# Mutations in a nanobody against a phage tail assembly protein

The target is a phage tail assembly protein from Comamonadaceae.

Target sequence: MSVKGITITGTLKQGVEVAGVLHRDFEMRLPTLGDNIDAVDQVGGHNGVAVNAALMARQLVRLGTLEPKQITYDLLCSMHPSDYNQLDAASGELEKKRQAAIAAAPNSSASATDSSKPV

Starting nanobody, numbered sequentially along the chain: DVQLVESGGGLVQPGGSLRLSCAASESNFRLLIMAWYRQGPGEQRELVAVIFPGGDTAYADSVKGRFTISRDNAKNMVYLLMSNLRPEDTAVYYCNRLHGDPWGQGTQVTVSS

Computed backbone of the complex, before any changes:
């Protein structure tokens, strides 16, 4: 029931070929605010699709047999749009998993009466 | 428009070496995955070597250990050092962004047995 380590996996329909190897299987982690800031710093904030591609490149912990540092913004830009849309849909499902995990988590002070709440 | 200018090809004996150069006119060059491709007579163009923005490389099995790709982000240049050349390396060599369009004129490499 932990939010930590939540990922989603899938297999790209087209995949991306690098040096004769087709990479299709992916694993995506939850983003952080830092990831979003870094994505905007990399590509500028004027194109939402570019920012999202840069963001998702940071969220992909695995794509085929590529080394993590090879999973770059430009690699995602080389994808067929249907693969990009698949990754974007996966990021939405990942957020749903996060929310479900939070909803299933027990309240931390259930065994004690805590009437003190910050204002 | 992206412009790609390949150079450095020529005629070389088997076992020889050549260094190809590619000048790219892309303003975001440092972010691009760059590659060398080749097209032999009557064949389809095939990817030979890839270099990532961070410097990581990958090679087709047929050239692994013999070819070295490198880049100079300050000059927008990509290089291919080809060693121990074989007759089957005879082709027109092209540089491009990974899966990019359009293509330059290429540079002819001929390895004469």
């Amino acid at each position: 029931m932990s939010v930590k380590g939540i990922t989603i996996t899938g297999t790209l329909k087209q995949g991306v070929e690098v040096a004769g190897v087709l990479h299709r299987d992916f694993e995506m982690r939850l983003p952080t605010l830092g990831d979003n800031i870094d994505a905007v710093d990399q590509v500028g904030g004027h194109n939402g699709v570019a920012v999202n591609a840069a963001l998702m490149a940071r969220q992909l912990v695995r794509l085929g047999t590529l080394e993590p540092k090879q999973i770059t913004y430009d690699l995602l830009c080389s994808m067929h749009p249907s693969d990009y849309n698949q990754l974007d849909a996966a990021s939405g499902e990942l957020e749903k998993k996060r929310q479900a995990a939070i909803a299933a988590a027990p309240n931390s002070s259930a065994s004690a009466t805590d009437s003190s709440k910050p204002v | 428009d992206v412009q790609l200018v390949e150079s450095g090809g020529g005629l070389v004996q088997p076992g020889g070496s050549l260094r190809l150069s590619c000048a790219a006119s892309e303003s975001n060059f440092r972010l691009l995955i760059m590659a060398w491709y080749r097209q032999g007579p009557g064949e389809q163009r095939e990817l030979v070597a890839v270099i990532f923005p961070g410097g990581d490389t990958a090679y087709a099995d047929s050239v692994k250990g013999r070819f070295t790709i490198s880049r100079d982000n300050a000059k927008n240049m990509v290089y291919l050092l080809m060693s121990n050349l074989r007759p089957e390396d005879t082709a027109v060599y092209y540089c491009n962004r990974l899966h990019g369009d359009p293509w330059g004129q290429g540079t002819q490499v001929t390895v004469s047995s």

All structures and binding effects described here come from computation, not measurement.

## N to I at position 28

Mutating N to I at position 28, in CDR1, raises predicted affinity relative to the starting nanobody. Neither side chain makes steady contact with the target, so the contacts do not explain the gain. The variant becomes the parent sequence, on which the next mutation is made.

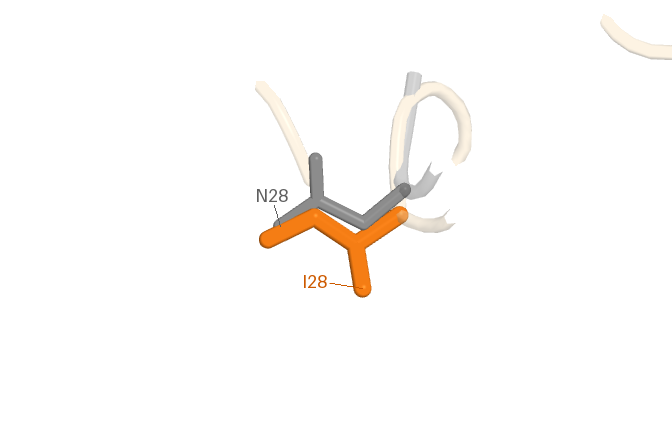
N to I at position 28, with the old side chain gray and the new one orange; target residues, blue in close-ups, are too distant to appear. The close-ups each come from a single predicted structure, whose polar contacts are dashed; the description keeps to bonds found in a majority of the models.

## L to F at position 98

As a variant of the parent sequence, L to F at position 98 is predicted to be a stronger binder. In CDR3, leucine only grazes the target's E17, V18, L75 and S78, whereas phenylalanine rests against V16, V18 and S78. The binder's H99 loses its contact with target E17, including a hydrogen bond to the backbone. Better coverage of the two nonpolar strand valines probably outweighs that loss. F98 is carried forward.

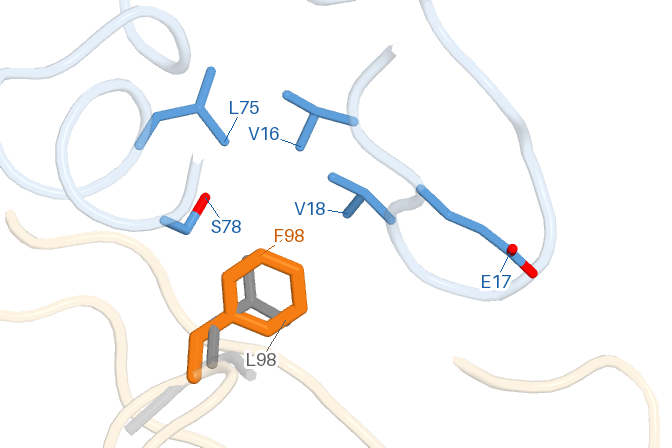
L to F at position 98, with target V16, E17, V18, L75 and S78.

## L to R at position 31

The variant with L to R at position 31 is modelled as a far weaker binder than the parent sequence. This CDR1 leucine lies against Q42 in a target helix, and with arginine no reliable complex emerges. A long, charged side chain may suit the spot poorly. L31 stays.

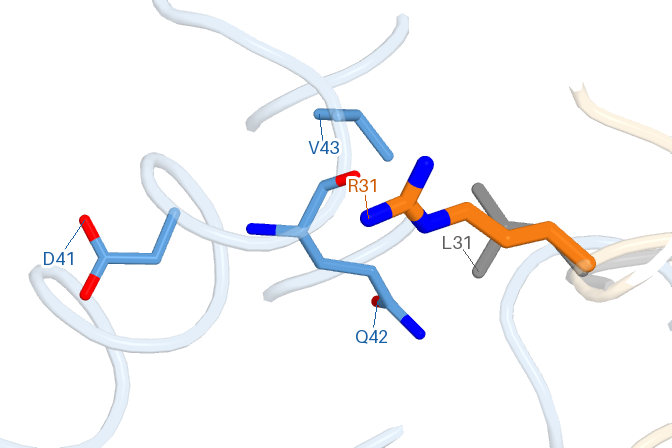
L to R at position 31, laid onto the parent's pose, with target D41, Q42 and V43.

## F to Y at position 98

For F to Y at position 98, predicted affinity falls far below that of the parent sequence. The ring's fit against target V16, V18 and S78 gives way to an uncertain binding mode. Tyrosine adds only a hydroxyl, which may be crowded or stripped of water without finding a hydrogen-bond partner. F98 is retained.

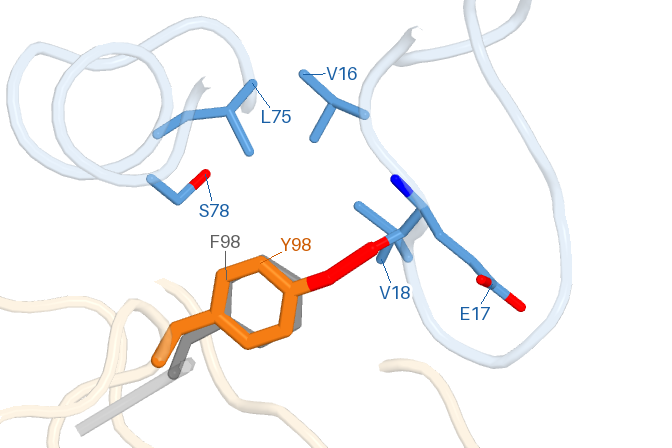
F to Y at position 98, with target V16, E17, V18, L75 and S78.

## H to N at position 99

With H to N at position 99, the nanobody is expected to bind about as well as the parent sequence. The CDR3 histidine leans on target S78, which the smaller asparagine only brushes, suggesting that this contact contributes little. The parent keeps H99.

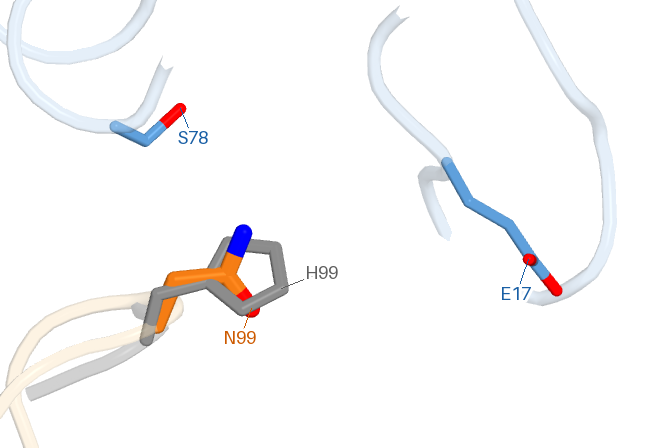
H to N at position 99, with target E17 and S78.

## F to M at position 52

The variant with F to M at position 52 is computed to bind far more weakly than the parent sequence. This CDR2 phenylalanine sits against the target's strand residue V18 and helix residue Q70; methionine yields no dependable placement. Although hydrophobic, its flexible chain presumably cannot replace a flat, rigid ring. The mutation is dropped.

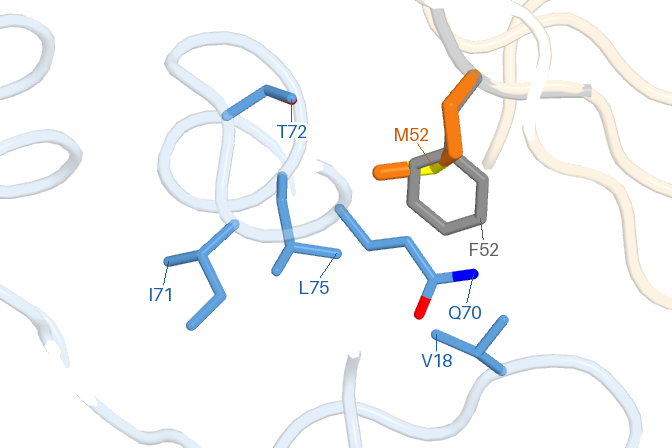
F to M at position 52, laid onto the parent's pose, with target V18, Q70, I71, T72 and L75.

## L to G at position 32

Mutating L to G at position 32 sharply lowers predicted affinity. The CDR1 leucine presses against target D74, and without it the binding geometry is uncertain. Glycine removes the side chain and frees the backbone, either of which could be responsible. L32 remains.

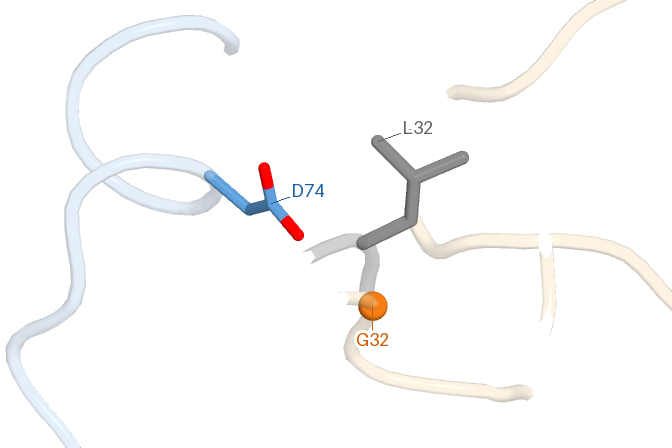
L to G at position 32, with target D74.

## P to G at position 53

As a variant of the parent sequence, P to G at position 53 is a far weaker binder in the prediction. Proline makes only glancing contact with target T72, yet glycine leaves no convincing complex. So small a contact hardly explains the loss; proline may instead hold CDR2 in shape. P53 is kept.

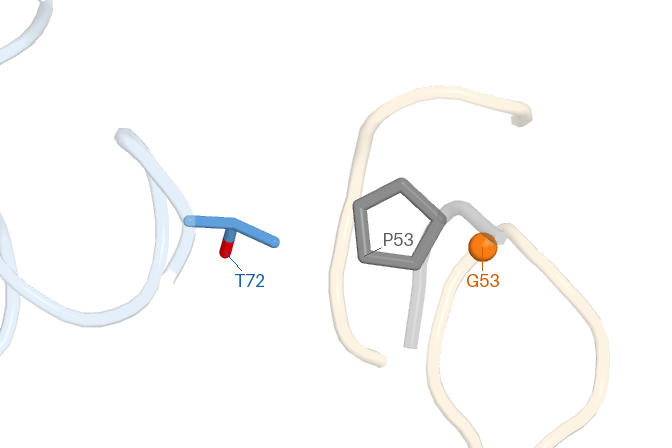
P to G at position 53, with target T72.

## F to I at position 52

The variant with F to I at position 52 is predicted to bind far less well than the parent sequence. The ring's contacts with target V18 and Q70 are not replaced by any reliable arrangement. Together with methionine, isoleucine suggests that this site needs aromatic breadth as well as hydrophobicity. The parent is unchanged.

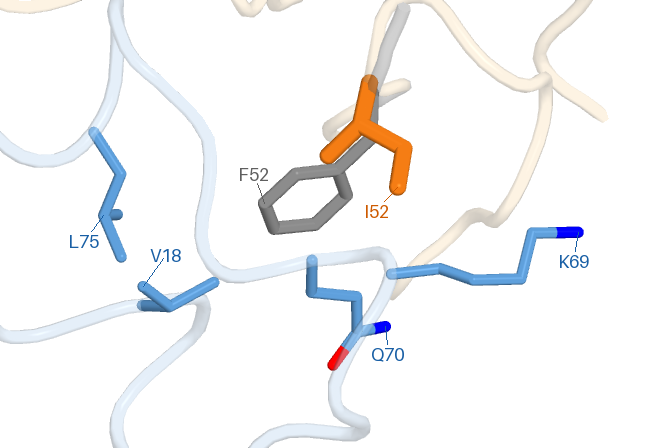
F to I at position 52, laid onto the parent's pose, with target V18, K69, Q70 and L75.

## L to H at position 31

For L to H at position 31, computed affinity is far lower than for the parent sequence. Leucine meets target Q42, but the histidine variant cannot be placed with confidence. A polar ring appears to be a poor substitute for a compact aliphatic group here, and it is not adopted.

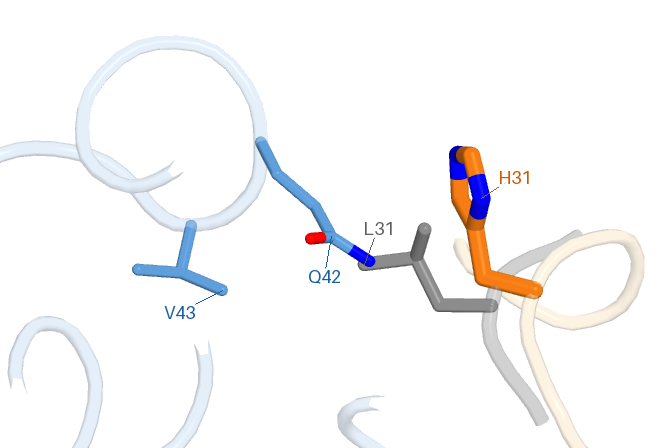
L to H at position 31, with target Q42 and V43.

## L to F at position 32

With L to F at position 32, the nanobody is modelled as an equally effective binder. Phenylalanine lies against target D74 just as leucine does. Given the glycine result, the position seems to need a substantial side chain without demanding one shape. The parent retains leucine.

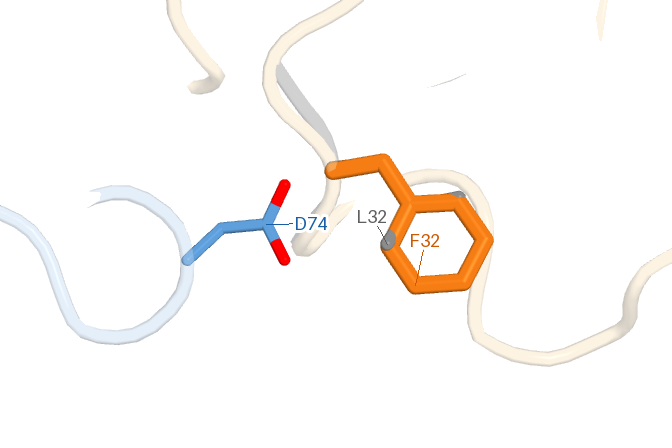
L to F at position 32, with target D74.

## L to I at position 31

The variant with L to I at position 31 differs little from the parent sequence in predicted binding. Isoleucine preserves the contact with target Q42 and reaches Y73. The binder's D56 also gains a hydrogen bond to target Q70, and its R97 settles against target D74. These additions bring no clear benefit, but leucine's isomer evidently fits. L31 stays.

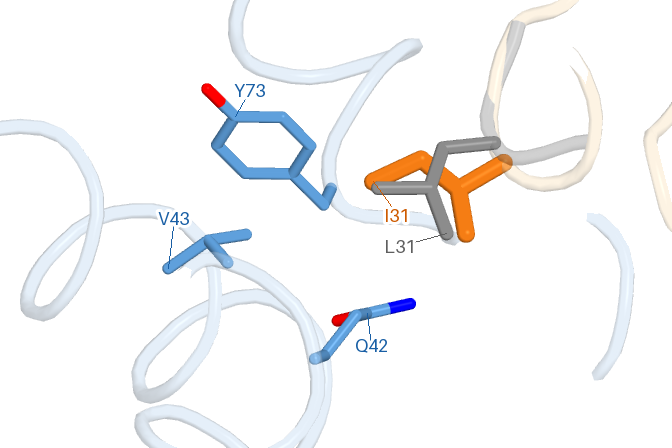
L to I at position 31, with target Q42, V43 and Y73.

## L to P at position 31

Mutating L to P at position 31 gives a much lower predicted affinity. Leucine's contact with target Q42 is replaced by no credible binding mode. Proline is aliphatic, but it has less reach and restricts the backbone, possibly distorting CDR1. It is set aside.

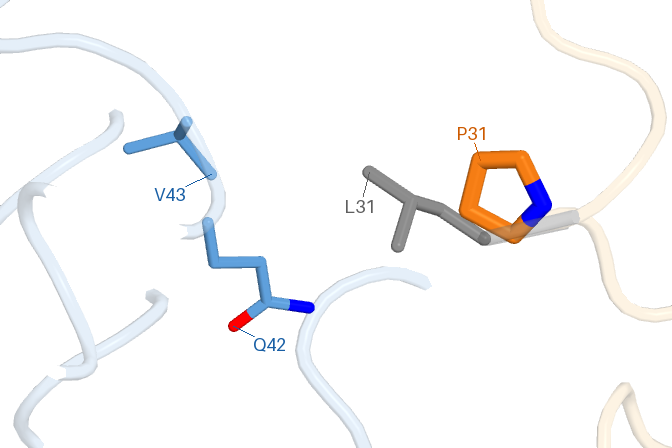
L to P at position 31, with target Q42 and V43.

## L to G at position 31

As a variant of the parent sequence, L to G at position 31 is expected to be a far weaker binder. Glycine has no side chain to offer target Q42, and the complex becomes uncertain. Leucine thus seems to provide useful contact or loop support, and it is retained.

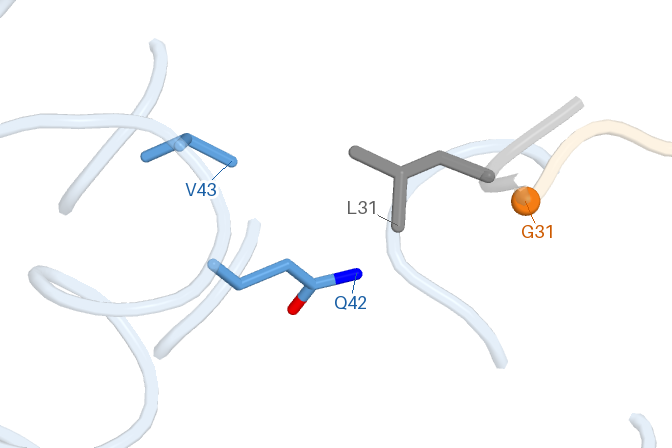
L to G at position 31, with target Q42 and V43.

## F to W at position 52

The variant with F to W at position 52 is predicted to bind more strongly than the parent sequence. Tryptophan keeps the contacts with target V18 and Q70, extends to the loop residues L66 and T72, and forms a hydrogen bond to the backbone of Q70. The indole's wider face and NH donor, which F, M and I all lack, plausibly account for the gain. W52 joins the parent sequence.

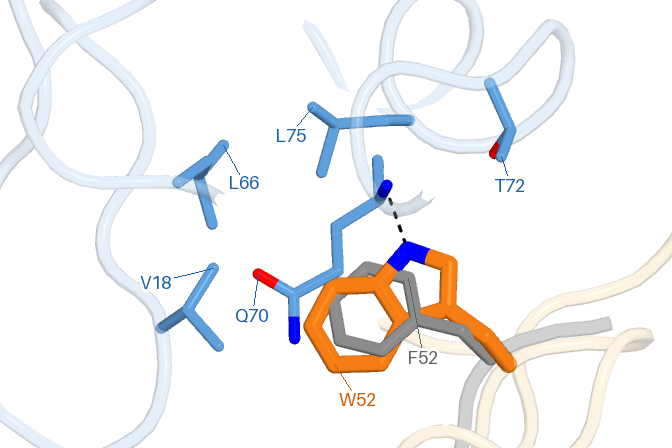
F to W at position 52, with target V18, L66, Q70, T72 and L75.

## D to G at position 56

For D to G at position 56, modelled affinity is far below that of the parent sequence. This CDR2 aspartate touches target K69 and Q70 and forms a salt bridge with the lysine. Glycine maintains no contact. The lost charge pair is a likely cause, though added loop flexibility could contribute. D56 is kept.

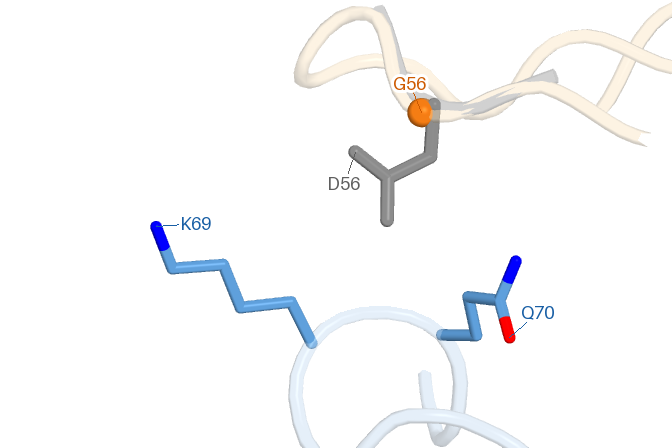
D to G at position 56, with target K69 and Q70.

## L to F at position 31

With L to F at position 31, the nanobody is computed to be a far weaker binder. In the current parent, leucine contacts target Q42 and Y73; phenylalanine loses both and only skims D74. The binder's L32 also loses its hold on target D74, as does W52 on target T72. The ring seems to fit badly enough to shift the wider interface. L31 remains.

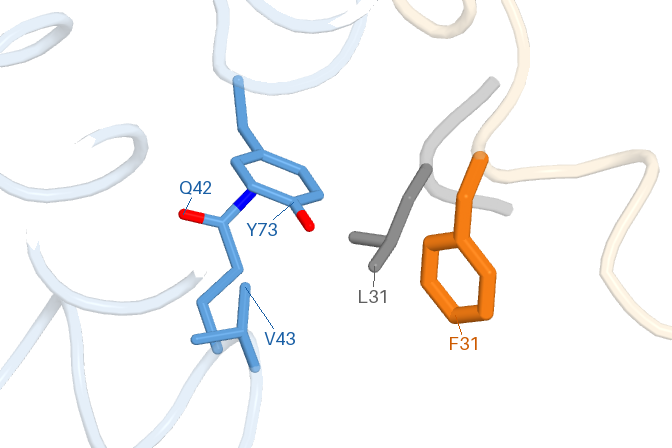
L to F at position 31, with target Q42, V43 and Y73.

## I to G at position 33

The variant with I to G at position 33 is far weaker than the parent sequence in predicted binding. This CDR1 isoleucine contacts target D74 and L75 and makes a backbone hydrogen bond with D74. Glycine gives no trustworthy complex. It could in principle keep that bond, so lost nonpolar contact or rigidity is the likelier cause. I33 stays.

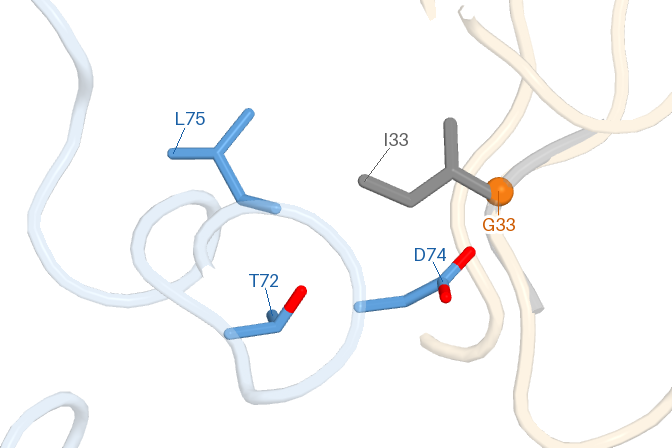
I to G at position 33, laid onto the parent's pose, with target T72, D74 and L75.

## R to Y at position 30

Mutating R to Y at position 30 leaves predicted affinity about the same. Both side chains only graze target Q42, so neither charge nor a ring seems to matter much at this CDR1 position. The parent keeps R30.

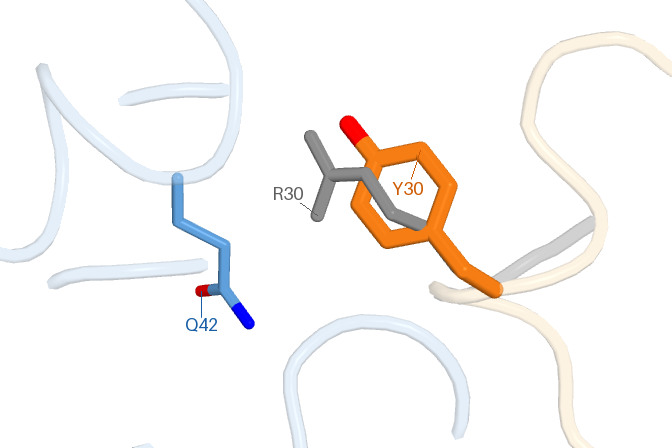
R to Y at position 30, with target Q42.

## The resulting design

The best design combines N to I at position 28, L to F at position 98 and F to W at position 52. It is predicted to bind far better than the starting nanobody, with moderate confidence in the modelled interface.

Final sequence: DVQLVESGGGLVQPGGSLRLSCAASESIFRLLIMAWYRQGPGEQRELVAVIWPGGDTAYADSVKGRFTISRDNAKNMVYLLMSNLRPEDTAVYYCNRFHGDPWGQGTQVTVSS

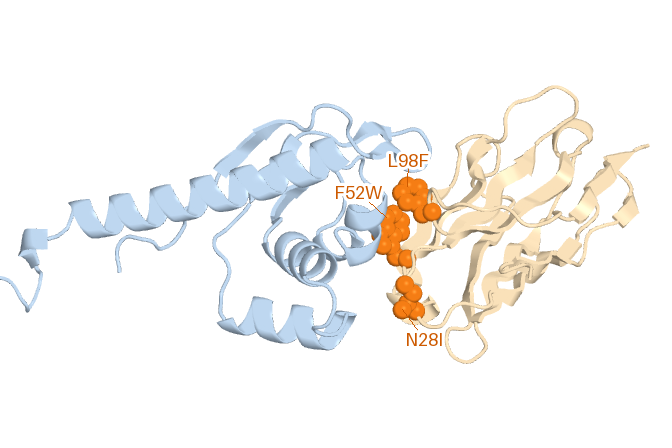
The final complex, with the target pale blue, the binder pale orange and side chains that differ from the start as orange spheres.

## What the target wants from a binder

The predictions favor aromatic side chains beside the target's V18: tryptophan at binder position 52, which also reaches target L66, Q70 and T72, and phenylalanine at 98, which also meets target V16 and S78. They disfavor M or I at 52 and Y at 98.

In CDR1, they favor L or I at 31 against target Q42 and Y73, L or F at 32 against target D74, and I at 33 against target D74 and L75. Position 31 is selective, with R, H, P, G and F all faring much worse. Isoleucine is preferred to asparagine at 28 for reasons the contacts do not reveal, while 30 and 99 each tolerate the substitution tried.

Aspartate at binder position 56 is favored opposite target K69. The binder's R97 forms a salt bridge with target D74, and its framework L47 rests on target A19, although neither is tested by mutation. Finally, the predictions argue against glycine at binder positions 31, 32, 33, 53 and 56.